Student: The target is a probable bacterial inosine/xanthosine triphosphatase: MKRVVVASANPVKINTTEIGFAKMFPEVLFKVEGISAPSGVSDQPMSEEETMIGATNRANNVAKLVPNADYWVGIEGGLEERNGGMEGFAWIVVKSKNGKFGKGRTGAFFLPKKVVQLIKQGKELGEADDIVFGLKNSKQANGAVGILTGDVLTRTTFYEPAVILALIPFKNPRLYD

The starting design is a 70-residue minibinder: MSDRMDPADVAREVARELPVGESIEVHPPQLRRPIDGDDIAAFSELFGVRITRRPDGYTVERVSDAGRNR

Predicted starting complex, target first:
């Protein structure tokens, strides 16, 4: 049995990490736990680079808090302005006990213009979503991706491929040594 | 195929390695076959685990010290 620590107390992030690990390593049982750890970047990263740095910092910081584990996982959502639009995505960083890193990103989707306008005025994505969609706590459920797809994608199914992608180096250690 | 676990091996590993009162999640792709009601009853007695069905798999909880040396 191997231990995985996610740098978040969010049940969706913990469960998605567990599913991704189980799919990539079906012969291994995982104990997956979540403990909040800081990103060292803004609360809402506004570039892909800042988002990846935030995810990496969360993995490294949770490794300091819980050093007796096999893997540490940082998950960071972020935004990037592109051609007058704005894309939403998340980076996932997995650190192994050997100090090796794997990284994966979700797909990206463009936000509605009304949401982008509010973000440019200084609102966070969750607040902008609540205003435009007339919802409470949309940030904690399936978020914008769930609302905008009519739950065809959930936060779990949106993040899970990125967890799987972040695990590629650990499934192929000879190719990535 | 050869990557998948027998349900009894899962229950045995939980009984050996997980503290009492803790649980893990087990997903269908990890198993050579589904965990049925007879398995749940047998593994509770043999290994001291409680198995709960979920939409996406099973929660396996260690509830006693039974099976620690199995």
């Amino acid at each position: 049995m191997k231990r995985v620590v996610v740098a978040s107390a969010n049940p969706v992030k913990i469960n998605t990490t567990e599913i991704g690990f189980a799919k990539m390593f079906p012969e291994v049982l995982f104990k997956v736990e979540g403990i909040s750890a800081p990103s060292g970047v803004s609360d809402q990263p506004m570039s892909e680079e800042e988002t990846m740095i935030g995810a990496t910092n969360r993995a490294n910081n949770v490794a300091k808090l819980v050093p007796n584990a096999d893997y540490w996982v940082g998950i960071e959502g972020g935004l990037e302005e592109r051609n007058g639009g704005m894309e939403g995505f998340a980076w996932i960083v997995v650190k192994s006990k050997n100090g090796k890193f794997g990284k994966g990103r979700t797909g990206a989707f463009f936000l509605p213009k009304k949401v982008v306008q509010l973000i440019k005025q200084g609102k966070e994505l969750g607040e902008a979503d609540d205003i435009v969609f007339g919802l409470k706590n949309s940030k904690q459920a399936n978020g914008a991706v769930g609302i905008l797809t009519g739950d065809v994608l959930t936060r779990t199914t949106f993040y899970e491929p990125a967890v799987i992608l972040a695990l590629i180096p650990f499934k192929n250690p000879r190719l990535y040594d | 195929m050869s990557d998948r676990m027998d349900p009894a091996d899962v229950a045995r590993e939980v009984a050996r390695e997980l503290p009492v009162g803790e649980s893990i999640e087990v997903h269908p792709p990890q198993l050579r076959r589904p965990i049925d009601g007879d398995d749940i009853a047998a593994f509770s007695e043999l290994f001291g685990v409680r198995i709960t069905r979920r939409p996406d798999g099973y929660t396996v909880e260690r509830v006693s010290d039974a099976g620690r040396n199995r």

Where do they meet?

Tutor: Around the target's helical residues Asn15, Glu18, Ile19, Ala22 and Lys23, the loop from Phe25 to Leu29, strand residues Phe30 and Lys31, and Met1. The binder brings its first helix, its first strand and neighboring loops. All structures and outcomes here are computed predictions, with no binding measured.

Student: Each design is compared with the best so far, the parent. What does the loop substitution P29V do?

Tutor: It comes out far ahead in the prediction and becomes the parent. The binder's Pro29 only grazes target Pro26, whereas valine packs against target Lys23. A branched hydrocarbon plausibly suits lysine's nonpolar stem, and removing proline may also free the backbone.

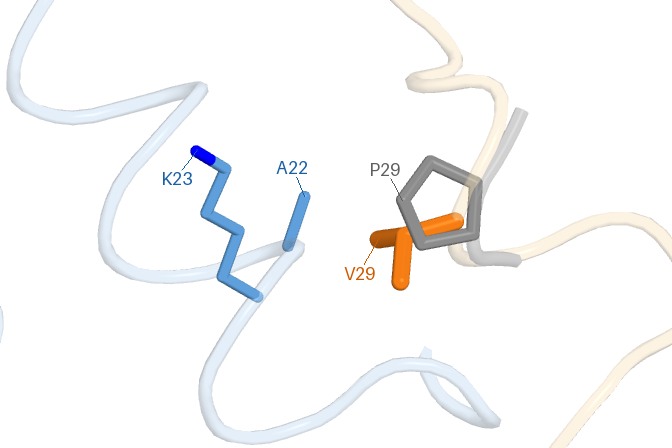
P29V beside target Ala22 and Lys23, with the old side chain gray, the new one orange and target residues blue. Only one of the repeated predictions is pictured each time, with dashes for its possible hydrogen bonds; the discussion ignores those that don't recur across predictions.

Student: And S2K, in the N-terminal loop?

Tutor: It is predicted to be neutral, so the parent stays. Serine brushes target Glu27, and lysine finds no lasting partner, despite a charge that could complement that glutamate.

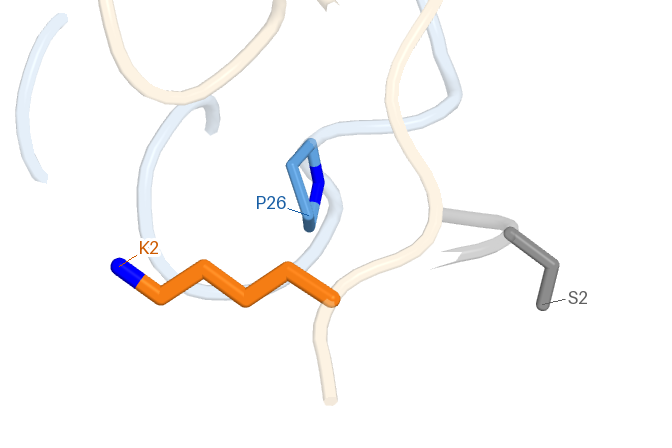
S2K near target Pro26, with the old binder laid onto the new pose.

Student: What about E13Y, in the first helix?

Tutor: That ranks far worse. The binder's Glu13 hydrogen-bonds to the backbone of target Met1 and packs against Met1 and Leu29. With tyrosine, no reliable binding arrangement is predicted. The ring may be too bulky, and it cannot reproduce the carboxylate's bonding geometry.

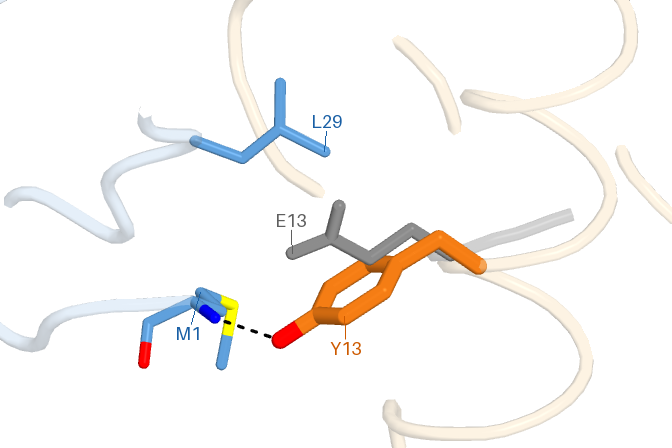
E13Y with target Met1 and Leu29.

Student: How do two loop substitutions, D3H/L18V, fare?

Tutor: Together they rank about level with the parent, which stays. The binder's Asp3 shares a backbone hydrogen bond with target Glu27 but brings like charges together; histidine simply packs there. Val18 keeps leucine's contact with target Met1. Binder Glu22 gains packing on target Lys31, while binder Ser23 loses its backbone bond to it. Gains and losses may cancel.

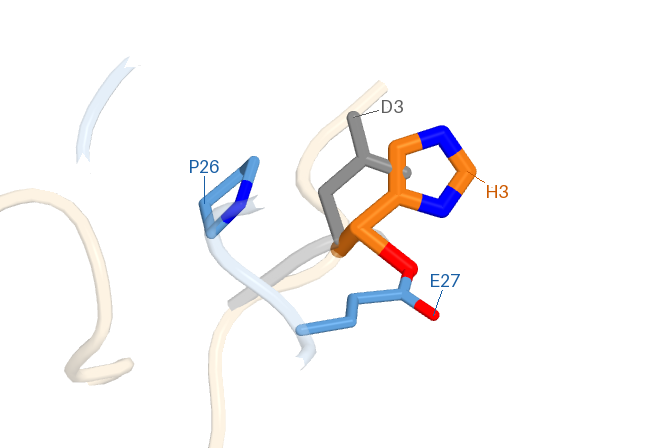
D3H with target Pro26 and Glu27.

Student: And S2L/L18Q in those same loops?

Tutor: The pair is computed to be strongly unfavorable. Binder Leu2 has no stable target contact, and Gln18 still lies against target Met1, so the contacts don't explain the drop. Polar glutamine may suit that spot poorly, but neither substitution is isolated.

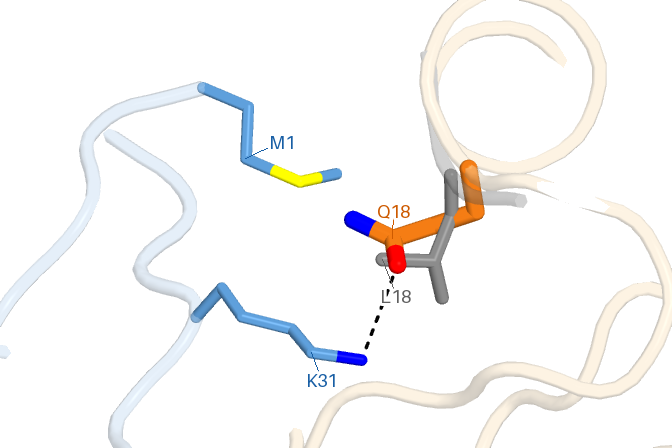
L18Q with target Met1 and Lys31.

Student: Back in the helix, what happens with E13W?

Tutor: It falls far behind in the prediction. As with tyrosine, the binder has no dependable placement. Both aromatics give up the glutamate that bonds to target Met1, suggesting that more nonpolar surface cannot replace a slim hydrogen-bond acceptor here.

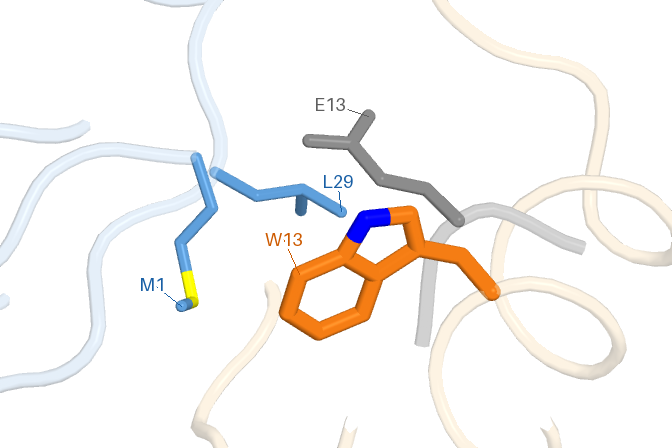
E13W with target Met1 and Leu29.

Student: What about D3N/I24G, in the loop and first strand?

Tutor: This design ranks much worse, and the binder sits differently. Its Ile24 normally packs against target Met1, Leu29 and Lys31; glycine merely skims Ala9. Binder residue 3 leaves target Glu27 for Asn61, Lys64 and Leu65. Losing isoleucine plausibly removes an anchor, though this pair alone cannot establish that.

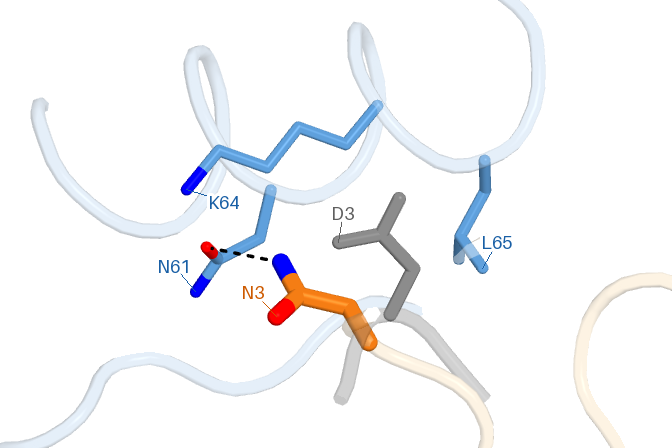
D3N with target Asn61, Lys64 and Leu65, the old binder laid onto the new pose.

Student: And E25S, on that strand?

Tutor: It is predicted to be beneficial and is carried forward alongside P29V. In the parent, binder Glu25 packs against target Glu18, putting two acids together. Serine keeps the packing and adds a hydrogen bond. A small, uncharged donor seems a better partner for that carboxylate.

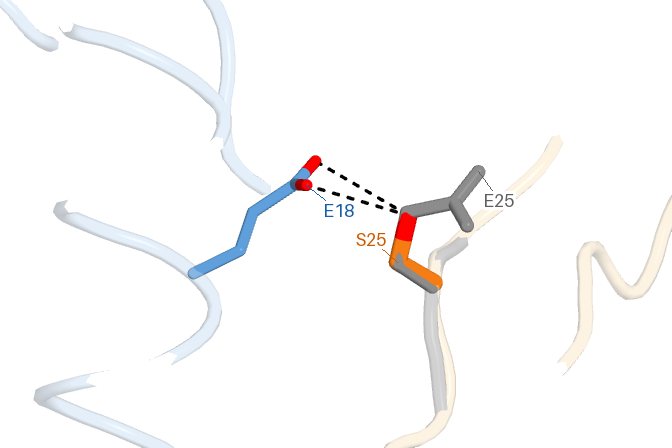
E25S with target Glu18.

Student: What does V26D do next door?

Tutor: The prediction puts it far behind, with no trustworthy docked arrangement. The binder's Val26 has only slight contact with target Leu29, which hardly explains the loss. Valine favors strands and may support the binder's fold, while charged aspartate suits strands and nonpolar surroundings poorly.

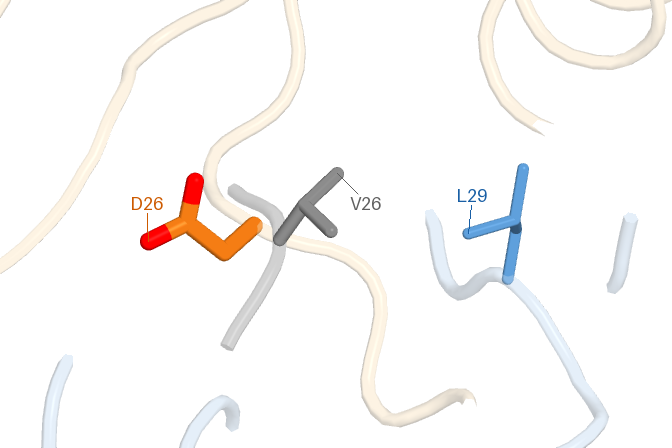
V26D near target Leu29, with the variant laid onto the earlier design's pose.

Student: How about L18R/S23D, in the loop and strand?

Tutor: That is predicted to be severely deleterious. In the parent, binder Leu18 packs against target Met1 and Lys31, and binder Ser23 makes a backbone hydrogen bond to Lys31. The variant's position is uncertain. Arginine might repel the lysine, or aspartate might disturb the strand; their effects cannot be separated.

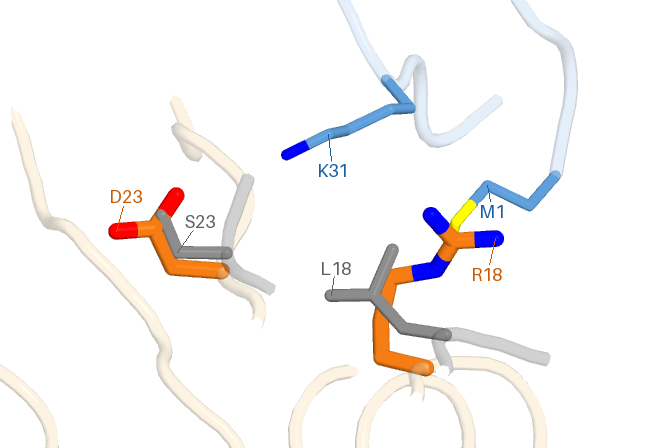
L18R/S23D with target Met1 and Lys31.

Student: What does D3N do alone?

Tutor: It is computed to be neutral and is not kept. Asparagine removes the like-charge pairing with target Glu27, packs against it and forms a backbone hydrogen bond, without evident benefit. This points to I24G as the likely problem in the earlier pair, although the parent has since changed.

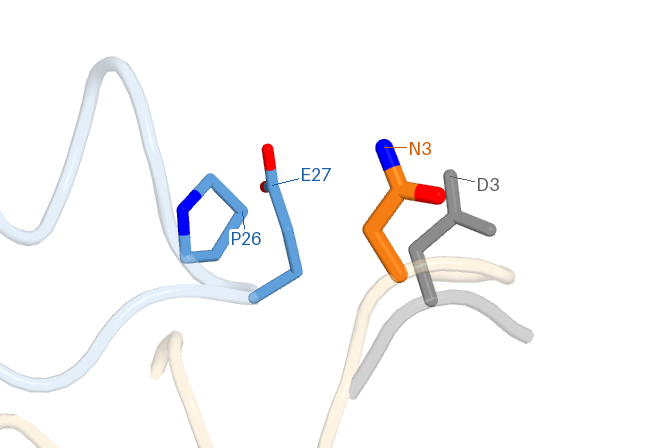
D3N with target Pro26 and Glu27.

Student: And D56Q, in a later loop?

Tutor: The ranking hardly moves, so the parent remains. Aspartate lightly touches target Asn15 and Ile19, and glutamine just reaches Ile19. This position seems too peripheral for its charge to matter much.

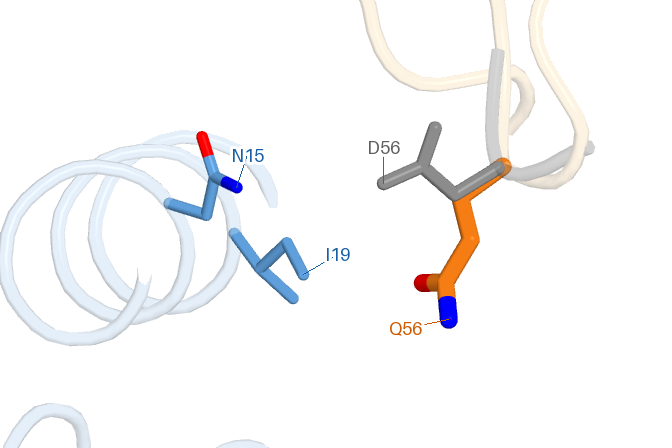
D56Q with target Asn15 and Ile19.

Student: What about Q30M, in the loop after the first strand?

Tutor: It ranks far worse. The binder's Gln30 packs against target Ala22 and Pro26 and hydrogen-bonds to the Val28 backbone. Methionine retains the packing and adds target Leu29, but loses the bond. The likely lesson is that extra nonpolar contact cannot compensate for leaving that backbone group without its partner.

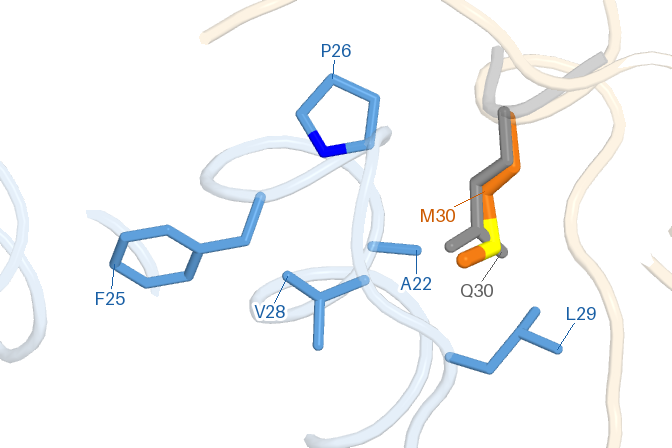
Q30M with target Ala22, Phe25, Pro26, Val28 and Leu29.

Student: And D3N/D6A, both in the N-terminal loop?

Tutor: They come out even with the parent and are set aside. Binder Asn3 only brushes target Pro26 and Glu27, and position 6 has no persistent contact as either aspartate or alanine. Removing both negative charges appears to matter little.

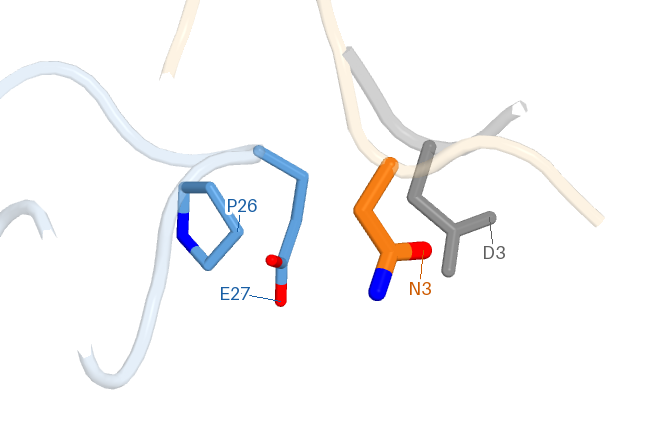
D3N with target Pro26 and Glu27.

Student: How does S25K/Q30Y fare, spanning strand and loop?

Tutor: It is computed to be highly unfavorable. The parent's Ser25 bonds to target Glu18 and its Gln30 to the target Val28 backbone; the variant cannot be placed with confidence. Lysine could in principle pair with Glu18, but both replacements are larger and may not fit. Either could be responsible.

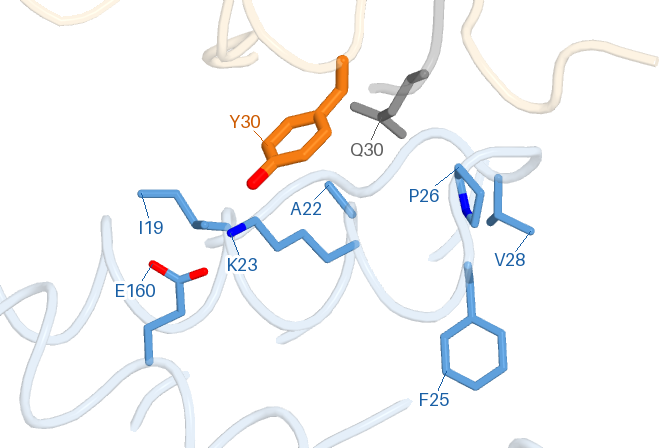
Q30Y with target Ile19, Ala22, Lys23, Phe25, Pro26, Val28 and Glu160.

Student: What about M5L/H27F, in two separate loops?

Tutor: This design ranks better and becomes the parent. Binder Leu5 keeps methionine's packing on target Glu27 and Leu29. The parent's His27 packs on target Ile19, while phenylalanine covers Glu18, Ile19 and Ala22. Broader nonpolar coverage of the helix could explain the gain, but leucine may contribute too.

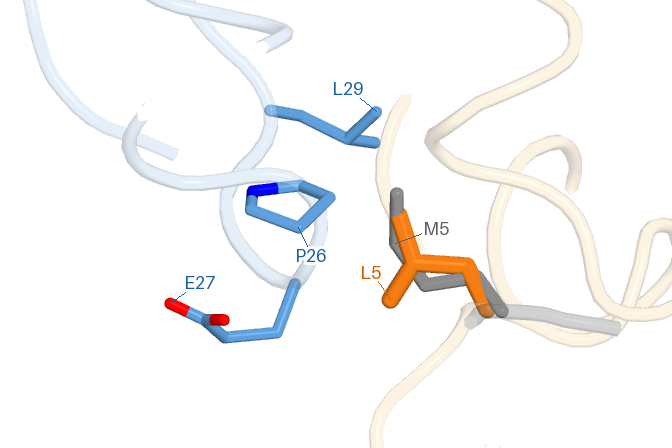
M5L with target Pro26, Glu27 and Leu29.

Student: And F27Y at that same loop position?

Tutor: It is predicted to be neutral, so phenylalanine stays. Tyrosine keeps the packing and adds hydrogen bonds to target Asn15 and Glu18. Those may only repay the cost of stripping water from the polar groups.

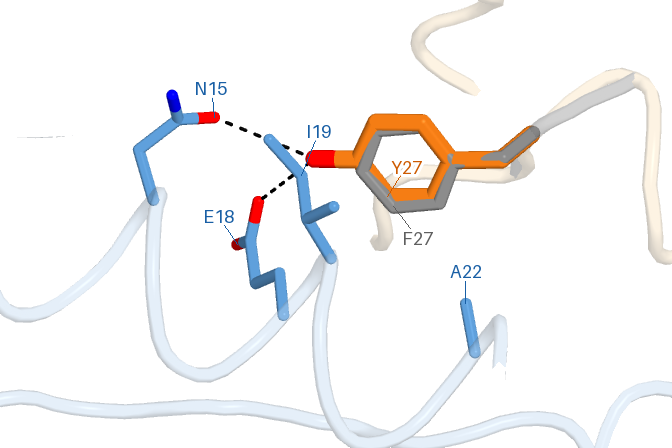
F27Y with target Asn15, Glu18, Ile19 and Ala22.

Student: Which design is best overall?

Tutor: The one carrying M5L/E25S/H27F/P29V, which ranks far better than the start and has a confidently predicted interface: MSDRLDPADVAREVARELPVGESISVFPVQLRRPIDGDDIAAFSELFGVRITRRPDGYTVERVSDAGRNR

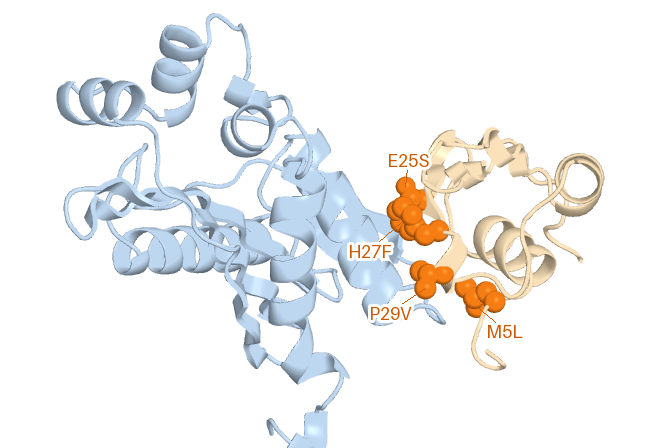
The final complex, with the target pale blue, the binder pale orange and side chains that differ from the start as orange spheres.

Student: So what does this target want from a binder?

Tutor: Along the target helix, the predictions favor valine at binder position 29 against Lys23, a small hydrogen-bond donor at 25 facing Glu18, and phenylalanine or tyrosine at 27 over Ile19 and Ala22. They favor keeping binder Gln30 and Glu13, whose polar ends reach the target backbone at Val28 and Met1.

Around target Met1, Leu29 and Lys31, the modelled interface rests on the binder's nonpolar Leu5, Val10, Leu18 and Ile24, with Glu22 forming a salt bridge and Ser23 a backbone bond to Lys31. Substitutions at binder positions 3, 6 and 56 appear to offer little.

The predictions argue against aromatics at binder position 13, aspartate at 26 and methionine at 30. Less certainly, since the evidence comes from paired substitutions, they discourage glycine at 24 and polar or charged residues at 18.